# Side-chain variation in an antibody Fv directed at a Roseobacteraceae DNA primase

The starting design was an antibody Fv that sat across a largely helical surface of its target, a DNA primase from Roseobacteraceae. The target sequence may represent a single domain of that protein.

Target sequence: MRYLIVTCLALLPGATLAANPDCEVMGGIVDKIVAERVEGTEMMAAMETVAADYTGDQERFVGTIPHLTDWVYNGLPEEHLTAEAGQAFATQCAAQ

Starting design: VH: QVQLVQSGAEVKKPGASVKVSCKASGYTSRYYTINWVRQAPGQGLEWMGWIDLYSGFTNYAQKVQGRVTMTADTSTSTAYMDLRSLRSDDTAVYYCARTFITESGDGMSVWGQGTTVTVSS VL: DIVMTQTPLSLSVTPGQPASISCKSSQSLSPVSPISWLYWYLQKPGQPPQLLIYKISNRASGVPDRFSGSGSGTDFTLKISRVEAEDVGIYYCMQGTFFTATFGQGTKVEIK

This is the structural model for those sequences.
């Protein structure tokens, strides 16, 4: 029985709602900012560095970067500065 | 010294739409948002959503999702809030408020004067 | 949706006396998810709201040091060490992320 694929996709009930690709992009932004924070980059410099990657069709995300940068630098406890931070963000973002 | 100046009062019938403007002056930055907050007569504050003025990215309160559109004109530093399918319980003062992120503070630190919208049959 | 519950809803204070306003969130304002910060606003009679406290305990520019904010998790407090006549109005707590914001019901503070 191979039609259990839908059942496997339901392993993340909160993540199976109407897909929110904006949340996935912003999760990627969070991961980039976490990498800058871990490297010791100053907050304003990290913001500009990450923003440089969001051009063309993705320029619409530039406005989110200051908020996500503030969150990563001033809100996240050190134990959450991990490679999982972006996915955790995207999951919570999609559930809202 | 940033100022937010809103458009004037509106009187509407149920089922109509209203569009309120909010012009920012005195300062512009890539990194701020305009929030829309309303207050019905004798009631508390209700957040409606926000827009990033530079990119046009928006997020709406669930209660008004589907009836609200927030837009921006970067050439005039003006944000707009369009509320459709008006009902009598949309009667309120509508505020715009700016969130700006710096090392010295955030939150809705600058507020417009408010725009009264009256919805009556 | 996060619900913010303020107590009391109304407060009558003798000038010079302290006041305390409680704000409780329906969920922890923990930074494990999109960070959800706690803010306080004052709306004086006939005026737009004004920011008092951002990120739980930081006073906005020009706010007197008689105002202080504290709390964590689900429980937050605004304190006014000595209430003055100019402090009358409605106080709102707000939780907010860059996604959403939710106000409490408001606490009306008036002079006895």
């Amino acid at each position: 029985m191979r039609y259990l694929i839908v059942t496997c996709l339901a392993l993340l009930p909160g993540a199976t709602l109407a897909a929110n690709p904006d949340c996935e992009v912003m999760g990627g932004i969070v991961d980039k900012i976490v990498a800058e924070r871990v490297e010791g980059t100053e907050m304003m410099a990290a913001m500009e560095t990450v923003a440089a990657d969001y051009t063309g069709d993705q320029e619409r995300f530039v406005g989110t970067i200051p908020h996500l940068t503030d969150w990563v630098y001033n809100g996240l406890p050190e134990e959450h500065l991990t490679a999982e931070a972006g996915q955790a963000f995207a999951t919570q973002c999609a559930a809202q | 010294q940033v100022q937010l100046v809103q458009s004037g009062a509106e009187v509407k019938k149920p089922g109509a739409s209203v569009k309120v403007s909010c012009k920012a002056s005195g300062y512009t930055s890539r990194y701020y948002t305009i929030n829309w907050v309303r207050q019905a007569p004798g009631q508390g504050l209700e957040w409606m959503g926000w827009i990033d003025l530079y990119s046009g990215f928006t997020n709406y309160a669930q209660k008004v999702q589907g009836r609200v559109t927030m837009t921006a004109d970067t050439s005039t530093s003006t944000a707009y809030m369009d509320l459709r399918s008006l009902r009598s319980d949309d009667t309120a003062v509508y505020y715009c408020a700016r969130t700006f992120i710096t090392e010295s503070g955030d939150g809705m630190s600058v507020w417009g004067q408010g725009t009264t919208v009256t919805v009556s049959s | 949706d996060i619900v913010m519950t303020q107590t009391p809803l109304s407060l009558s204070v003798t000038p010079g006396q302290p006041a305390s306003i409680s704000c409780k969130s329906s969920q922890s304002l923990s930074p494990v998810s999109p960070i959800s910060w706690l803010y306080w606003y004052l709306q004086k009679p006939g005026q737009p709201p004004q920011l008092l406290i951002y990120k739980i305990s930081n006073r906005a520019s020009g706010v007197p040091d008689r105002f202080s904010g504290s709390g964590s998790g689900t429980d937050f407090t605004l304190k006014i060490s000595r209430v003055e006549a100019e402090d009358v109005g409605i106080y709102y707590c707000m939780q907010g992320t860059f996604f959403t914001a939710t106000f409490g019901q408001g606490t009306k503070v008036e002079i006895k």

Residues are numbered sequentially along each chain, not by an antibody scheme, and binder residues are labelled heavy or light. All structures, and all judgements of whether a mutation strengthened, weakened or maintained binding, were computed rather than measured.

Heavy Thr33, heavy Ile101 and light Phe98 converged on target His67. On one side, heavy Tyr31 met target Met47, Glu48 and Pro66, while CDR-H2 lay along target Arg60, Gly63 and Thr64. On the other, light Phe98 and Phe99 covered a hydrophobic patch that included target Met26, Leu68 and Phe89. Target Asp70 formed a salt bridge with light Lys55 but also lay near the like charge of heavy Asp106. Each step mutated the parent sequence, meaning the best design up to that point.

## 1. Heavy Y31N and F57V

Predicted binding strength for the heavy Y31N, F57V variant was lower than for the starting design. Heavy Tyr31 had packed against target Met47 and Pro66 and hydrogen-bonded to Glu48, while heavy Phe57 had rested on target Thr64. The variant could not be placed reliably, so the loss of aromatic surface is only an inferred cause.

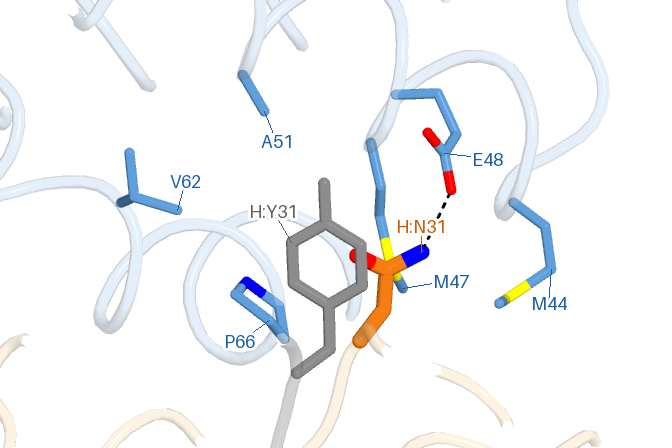
Heavy Y31N, with the old side chain in gray, the new one in orange and target residues, including Met47, Glu48 and Pro66, in blue. Each close-up shows one of several predicted models, with close polar atoms joined by dashes; the text follows the consensus of the predictions, so the two can differ.

## 2. Heavy I101G with light P31A, S33D and I35F

Computed affinity declined with heavy I101G and light P31A, S33D and I35F. Heavy Ile101 in CDR-H3 had lain across target Pro66, His67 and Asp70, whereas the mutated CDR-L1 residues had offered mainly a backbone hydrogen bond between light Ser33 and target Trp71. No dependable pose emerged. Glycine may have left a central gap, although its effect was not isolated.

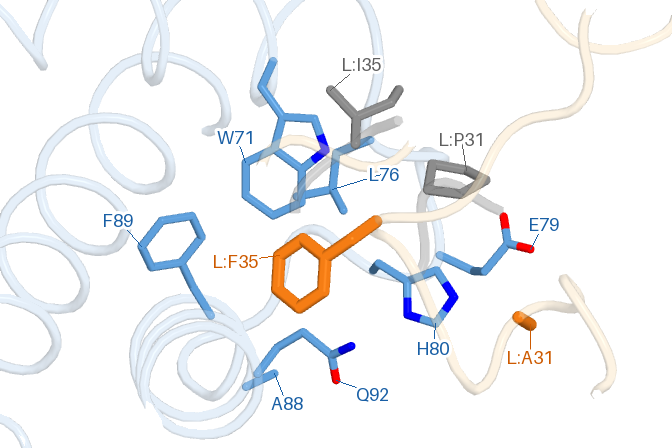
Light I35F and P31A beside target Trp71, Leu76 and Phe89.

## 3. Heavy S55G and F57E with light S33N and I35P

Under heavy S55G and F57E with light S33N and I35P, binding was predicted to be impaired. Heavy Ser55 and Phe57 had packed against target Arg60 and Thr64, respectively, and the new contacts were uncertain. Glutamate may have been costly to bury in place of a ring, and proline may have constrained CDR-L1.

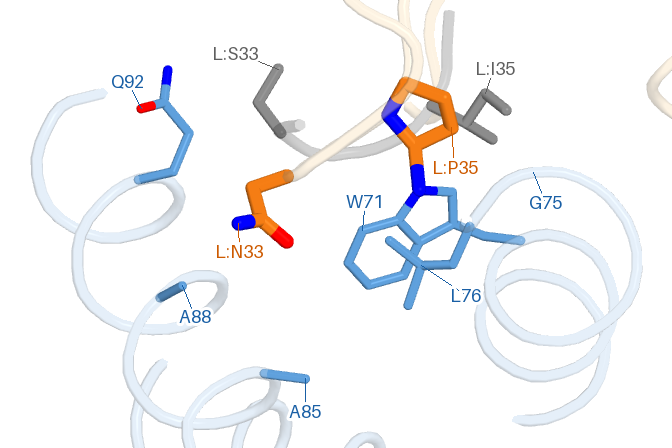
Light S33N and I35P near target Trp71, Gly75 and Ala88.

## 4. Heavy S55L with light P31M, P34M and I35K

The variant carrying heavy S55L and light P31M, P34M and I35K was expected to bind more weakly than the parent sequence. Light Pro34 had sat against target Phe89 and Gln92, and light Pro31 had grazed target Trp71, Gly75 and Leu76. Replacing both prolines could have loosened CDR-L1, but there was no trustworthy pose in which to check this.

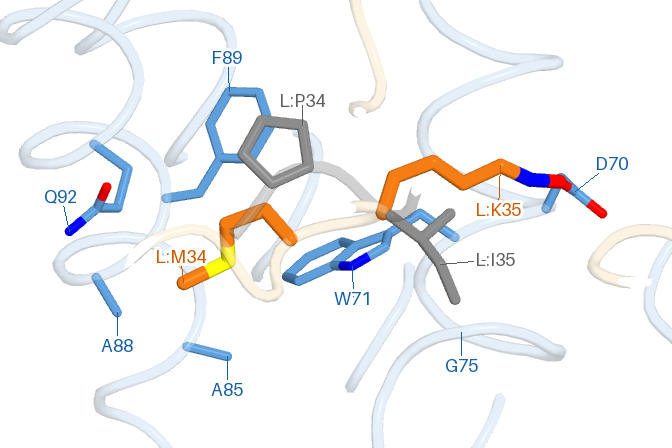
Light P34M and I35K with target Trp71, Phe89 and Gln92.

## 5. Heavy R30Y, Y31G and S55M with light K55S

Modelled affinity fell with heavy R30Y, Y31G and S55M and light K55S. These mutations removed both the heavy Tyr31 ring and the CDR-L2 charge that had paired with target Asp70. Either loss could have mattered, and the variant's position on the target remained unresolved.

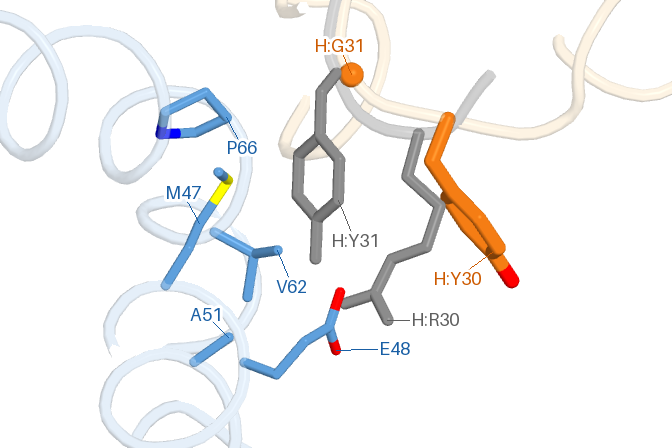
Heavy Y31G and R30Y, laid onto the parent pose, near target Met47, Glu48 and Pro66.

## 6. Heavy Y31Q, D52N and F57Y with light F98N

Predicted binding was impaired by heavy Y31Q, D52N and F57Y with light F98N. Light Phe98 in CDR-L3 had packed against target His67, Leu68 and Phe89, a largely nonpolar site that a small amide would probably fill poorly. The heavy Tyr31 ring was also removed, however, and no reliable structure helped to separate the effects.

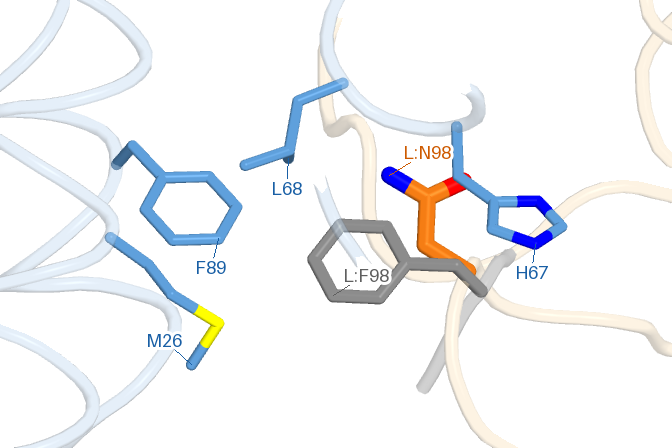
Light F98N among target Met26, His67, Leu68 and Phe89.

## 7. Heavy Y31T and T33V

Computed binding strength for heavy Y31T with T33V was lower than for the parent sequence, which was still the starting design. Heavy Thr33 had lain against target His67, and valine kept its shape without its hydroxyl. Threonine at heavy position 31 probably could not span the site that tyrosine had covered, although the new arrangement was uncertain.

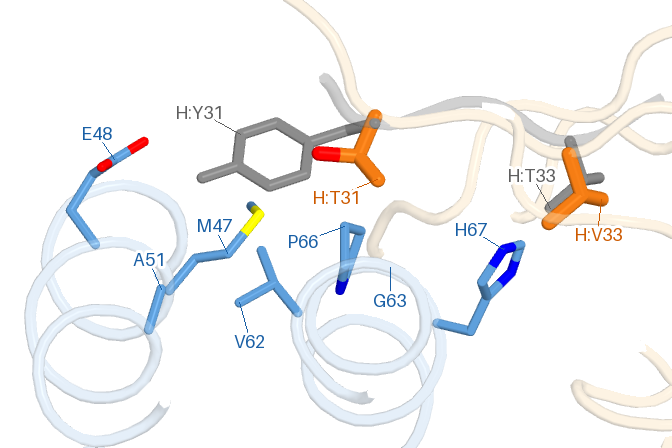
Heavy Y31T and T33V, superposed on the parent pose, with target Met47, Glu48, Pro66 and His67.

## 8. Heavy S55G with light S33K

Predicted affinity improved greatly with heavy S55G and light S33K, and this variant became the parent sequence. Heavy Gly55 only brushed target Glu59 and Arg60, and light Lys33 held no stable contact in place of the backbone hydrogen bond to target Trp71.

The gains lay nearby: heavy Tyr54 now packed against target Glu59 and Val62, and heavy Phe57 against target Phe61, although light Phe99 left target Met26. CDR-H2 may have settled more closely, but neither mutation was tested alone. Heavy S55G had also appeared in step 3, where heavy Phe57 was replaced alongside it.

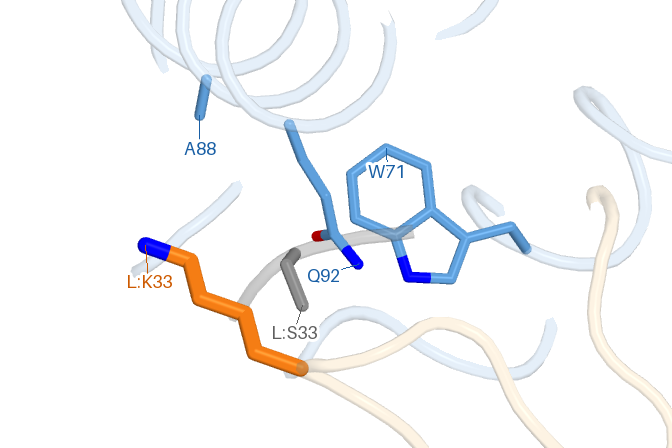
Light S33K near target Trp71, Ala88 and Gln92.

## 9. Heavy R30G, Y54D and F57M with light K55E

Under heavy R30G, Y54D and F57M with light K55E, modelled binding was severely impaired. Heavy Tyr54 had hydrogen-bonded to target Glu59, and light Lys55 had paired with target Asp70. Both partners of these acidic residues thus became acidic themselves, which suggested repulsion, though no credible pose was obtained.

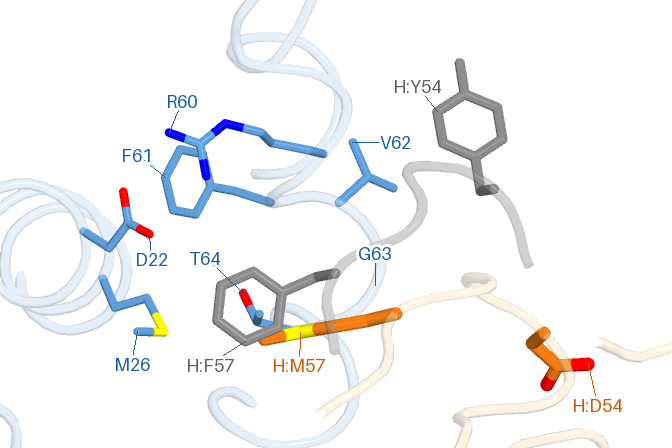
Heavy F57M and Y54D with target Met26, Phe61, Val62 and Thr64.

## 10. Heavy W50H, T99R and I101L with light W37E

Expected binding strength was far lower for heavy W50H, T99R and I101L with light W37E. Heavy Trp50 and Ile101 had flanked target His67, with heavy Thr99 just in reach, and light Trp37 had rested on target Asn74. The variant had no well-defined placement. Shrinking a ring and adding a long, charged arginine may have spoiled the fit around the histidine.

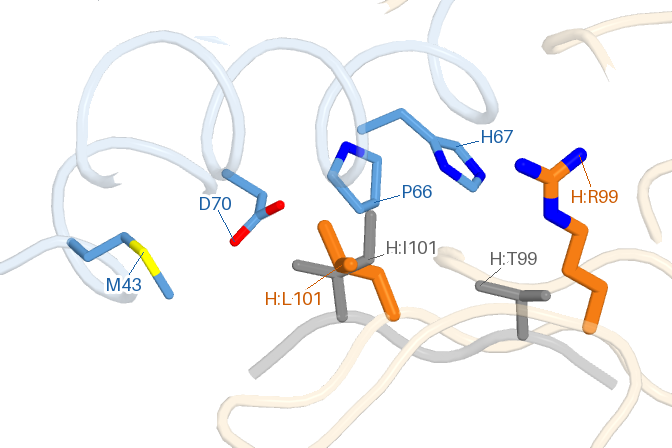
Heavy I101L and T99R beside target Pro66, His67 and Asp70.

## 11. Light P31L

Light P31L alone caused a steep decline in computed affinity. In the parent sequence, light Pro31 had made a backbone hydrogen bond to target Trp71 and packed against Gly75. Leucine kept neither contact and the pose shifted, separating light Val32 from target Pro77 and light Phe98 from target Thr64. The proline ring probably held CDR-L1 in a suitable shape.

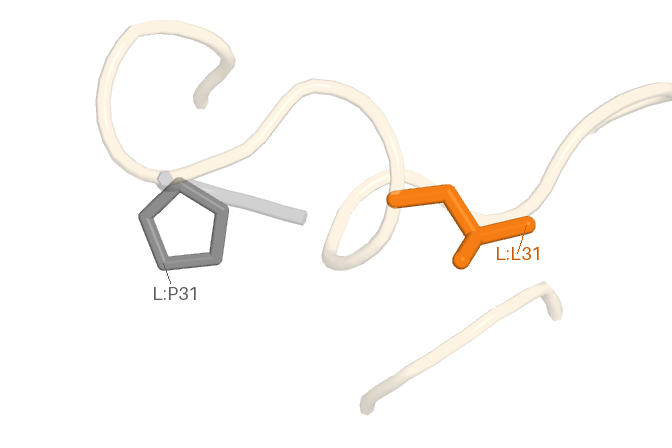
Light P31L, with the old binder laid onto the new pose and no target residue close enough to draw.

## 12. Heavy G55A, I101G and T102P with light P34G

Binding was predicted to be strongly impaired by heavy G55A, I101G and T102P with light P34G. As in step 2, the side chain spanning target Pro66, His67 and Asp70 was removed. Heavy Thr102 had skimmed target Met43 and Met44, and light Pro34 had met target Gln92. Altered loop flexibility may have compounded the loss, but the new geometry could not be established.

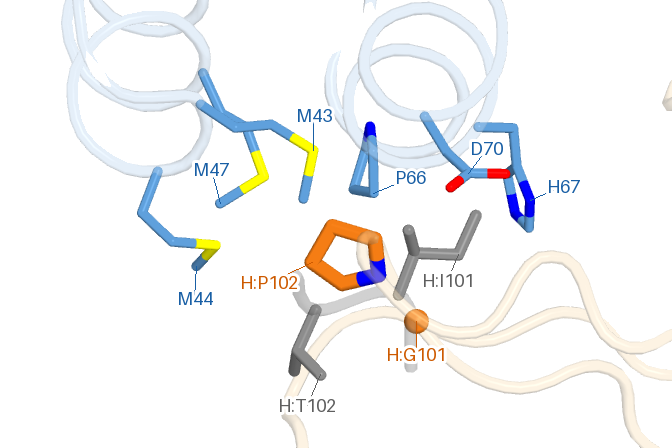
Heavy I101G and T102P with target Met43, Met44, Pro66, His67 and Asp70.

## 13. Light G96E

Modelled binding strength for light G96E seemed level with the parent sequence, and the mutation was not retained. Glycine had made no lasting contact, and glutamate only just reached target His67. As the pose shifted, heavy Glu103 gained a backbone hydrogen bond to target Asn74 and the light chain added packing, while CDR-H2 lost contacts with target Glu59 and Met26. These changes may have offset one another.

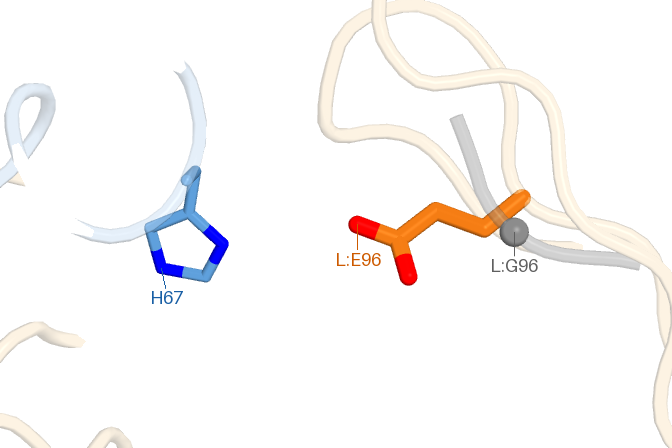
Light G96E next to target His67.

## 14. Heavy G55N with light V32K

Predicted affinity dropped sharply with heavy G55N and light V32K. Light Val32 had packed against target Pro77, a nonpolar contact that lysine might suit poorly, while heavy Gly55 had lain at the edge of target Glu59 and Arg60. With no reliable pose and no single-mutation variant, the cause remained open.

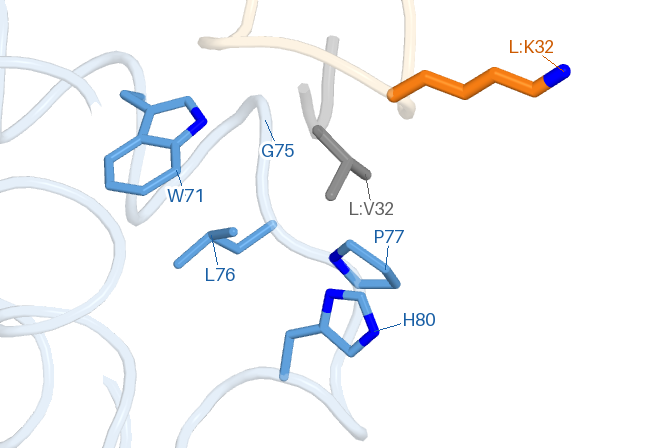
Light V32K, placed on the parent pose, near target Leu76, Pro77 and His80.

## 15. Heavy S109D

Under heavy S109D, computed binding was greatly improved, and the mutation was carried forward. Neither serine nor aspartate at this CDR-H3 position made a persistent target contact, but light Trp37 gained a hydrogen bond to target Asp70. An indirect effect on loop shape or chain pairing was plausible, although the contacts did not fully explain so large a gain.

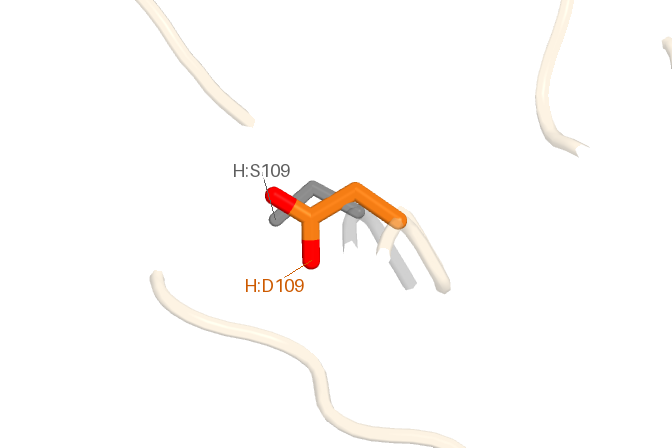
Heavy S109D, with no target residue near enough to be shown.

## 16. Heavy R30K and G55Y with light K33M and I35A

Predicted binding strength was higher for heavy R30K and G55Y with light K33M and I35A, and this variant became the parent sequence. Heavy Tyr55 spread over target Glu59, Arg60, Val62 and Gly63, where glycine had scarcely made contact, while heavy Tyr54 released target Glu59. Heavy Lys30 kept arginine's salt bridge to target Glu48 but not its packing against Val62.

Light Met33 settled on target Ala88, and light Ala35 met target Gly75, whereas isoleucine had met Trp71. The broader packing was a likely contributor, but no mutation could be credited individually.

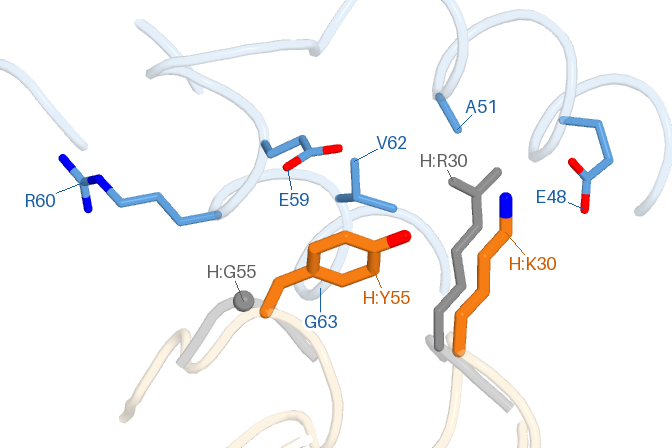
Heavy G55Y and R30K with target Glu48, Glu59, Arg60, Val62 and Gly63.

## 17. Light K55Y

Modelled affinity declined with light K55Y. Tyrosine hydrogen-bonded to target Asp70 and packed against Asn74, but the salt bridge was gone, and heavy Tyr31 and Glu103 also changed contacts. A neutral donor apparently could not replace the positive charge, perhaps because heavy Asp106 also lay near target Asp70.

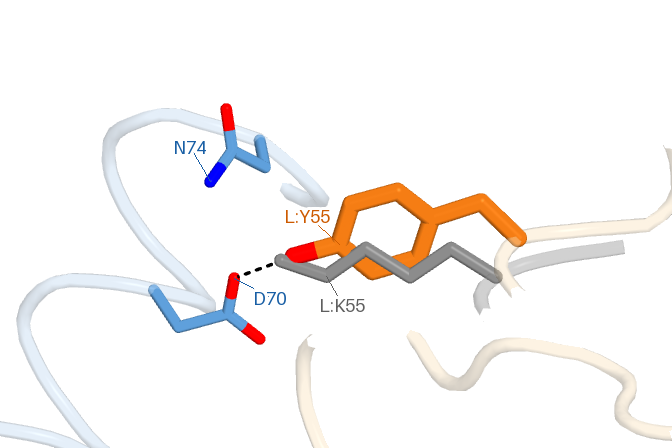
Light K55Y beside target Asp70 and Asn74.

## 18. Heavy E103M

Binding under heavy E103M was predicted to be severely impaired. Heavy Glu103 had packed against target Met43 while lying close to the like-charged Glu42. Methionine removed that apparent repulsion but found no stable contact. The pose shifted, and heavy Lys30 and Tyr31 both lost their hold on target Glu48, a loss that new packing elsewhere seemingly did not make up.

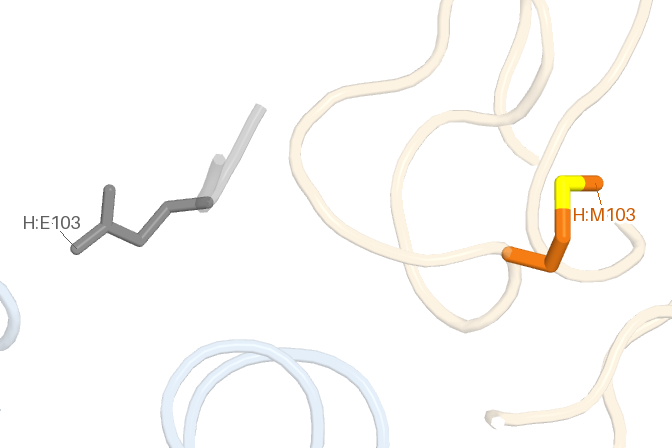
Heavy E103M, with the old binder superposed on the new pose and no target residue within drawing range.

## The final design and the preferences of the target

The best design was that of step 16, which was predicted to bind far better than the start and had a confidently modelled interface. Through steps 8, 15 and 16 it had acquired the net mutations heavy R30K, S55Y and S109D and light S33M and I35A.

Final design: VH: QVQLVQSGAEVKKPGASVKVSCKASGYTSKYYTINWVRQAPGQGLEWMGWIDLYYGFTNYAQKVQGRVTMTADTSTSTAYMDLRSLRSDDTAVYYCARTFITESGDGMDVWGQGTTVTVSS VL: DIVMTQTPLSLSVTPGQPASISCKSSQSLSPVMPASWLYWYLQKPGQPPQLLIYKISNRASGVPDRFSGSGSGTDFTLKISRVEAEDVGIYYCMQGTFFTATFGQGTKVEIK

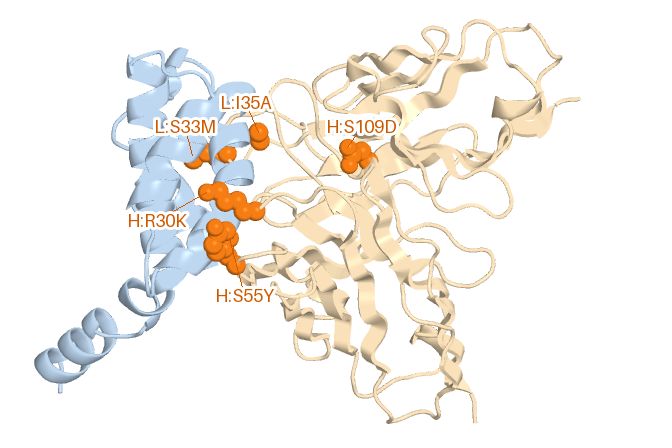
The whole final complex, with the target in pale blue, the binder in pale orange and side chains that differ from the start as orange spheres.

The predictions favored a largely hydrophobic center, with heavy Thr33, Trp50 and Ile101 around target His67 and the threonine also supplying a hydrogen bond. Aromatic rings extended this surface: light Phe98 and Phe99 around target Phe89, and heavy Tyr55 and Phe57 along target Glu59 to Thr64. Support for these residues came from contacts and combined mutations, so their individual contributions remained uncertain.

At the target's acidic residues, the predictions favored a positive charge accompanied by a hydrogen-bonding aromatic residue: heavy Lys30 and Tyr31 for target Glu48, and light Lys55 and Trp37 for target Asp70. Single mutations gave the clearest support for lysine at light 55, proline at light 31, glutamate at heavy 103 and aspartate at heavy 109, the last without a direct contact. The predictions argued against stripping the central hydrophobic side chains, shrinking the interface rings or replacing the partners of target carboxylates with acids. They also cautioned against removing a like charge without considering the pose that its side chain may support.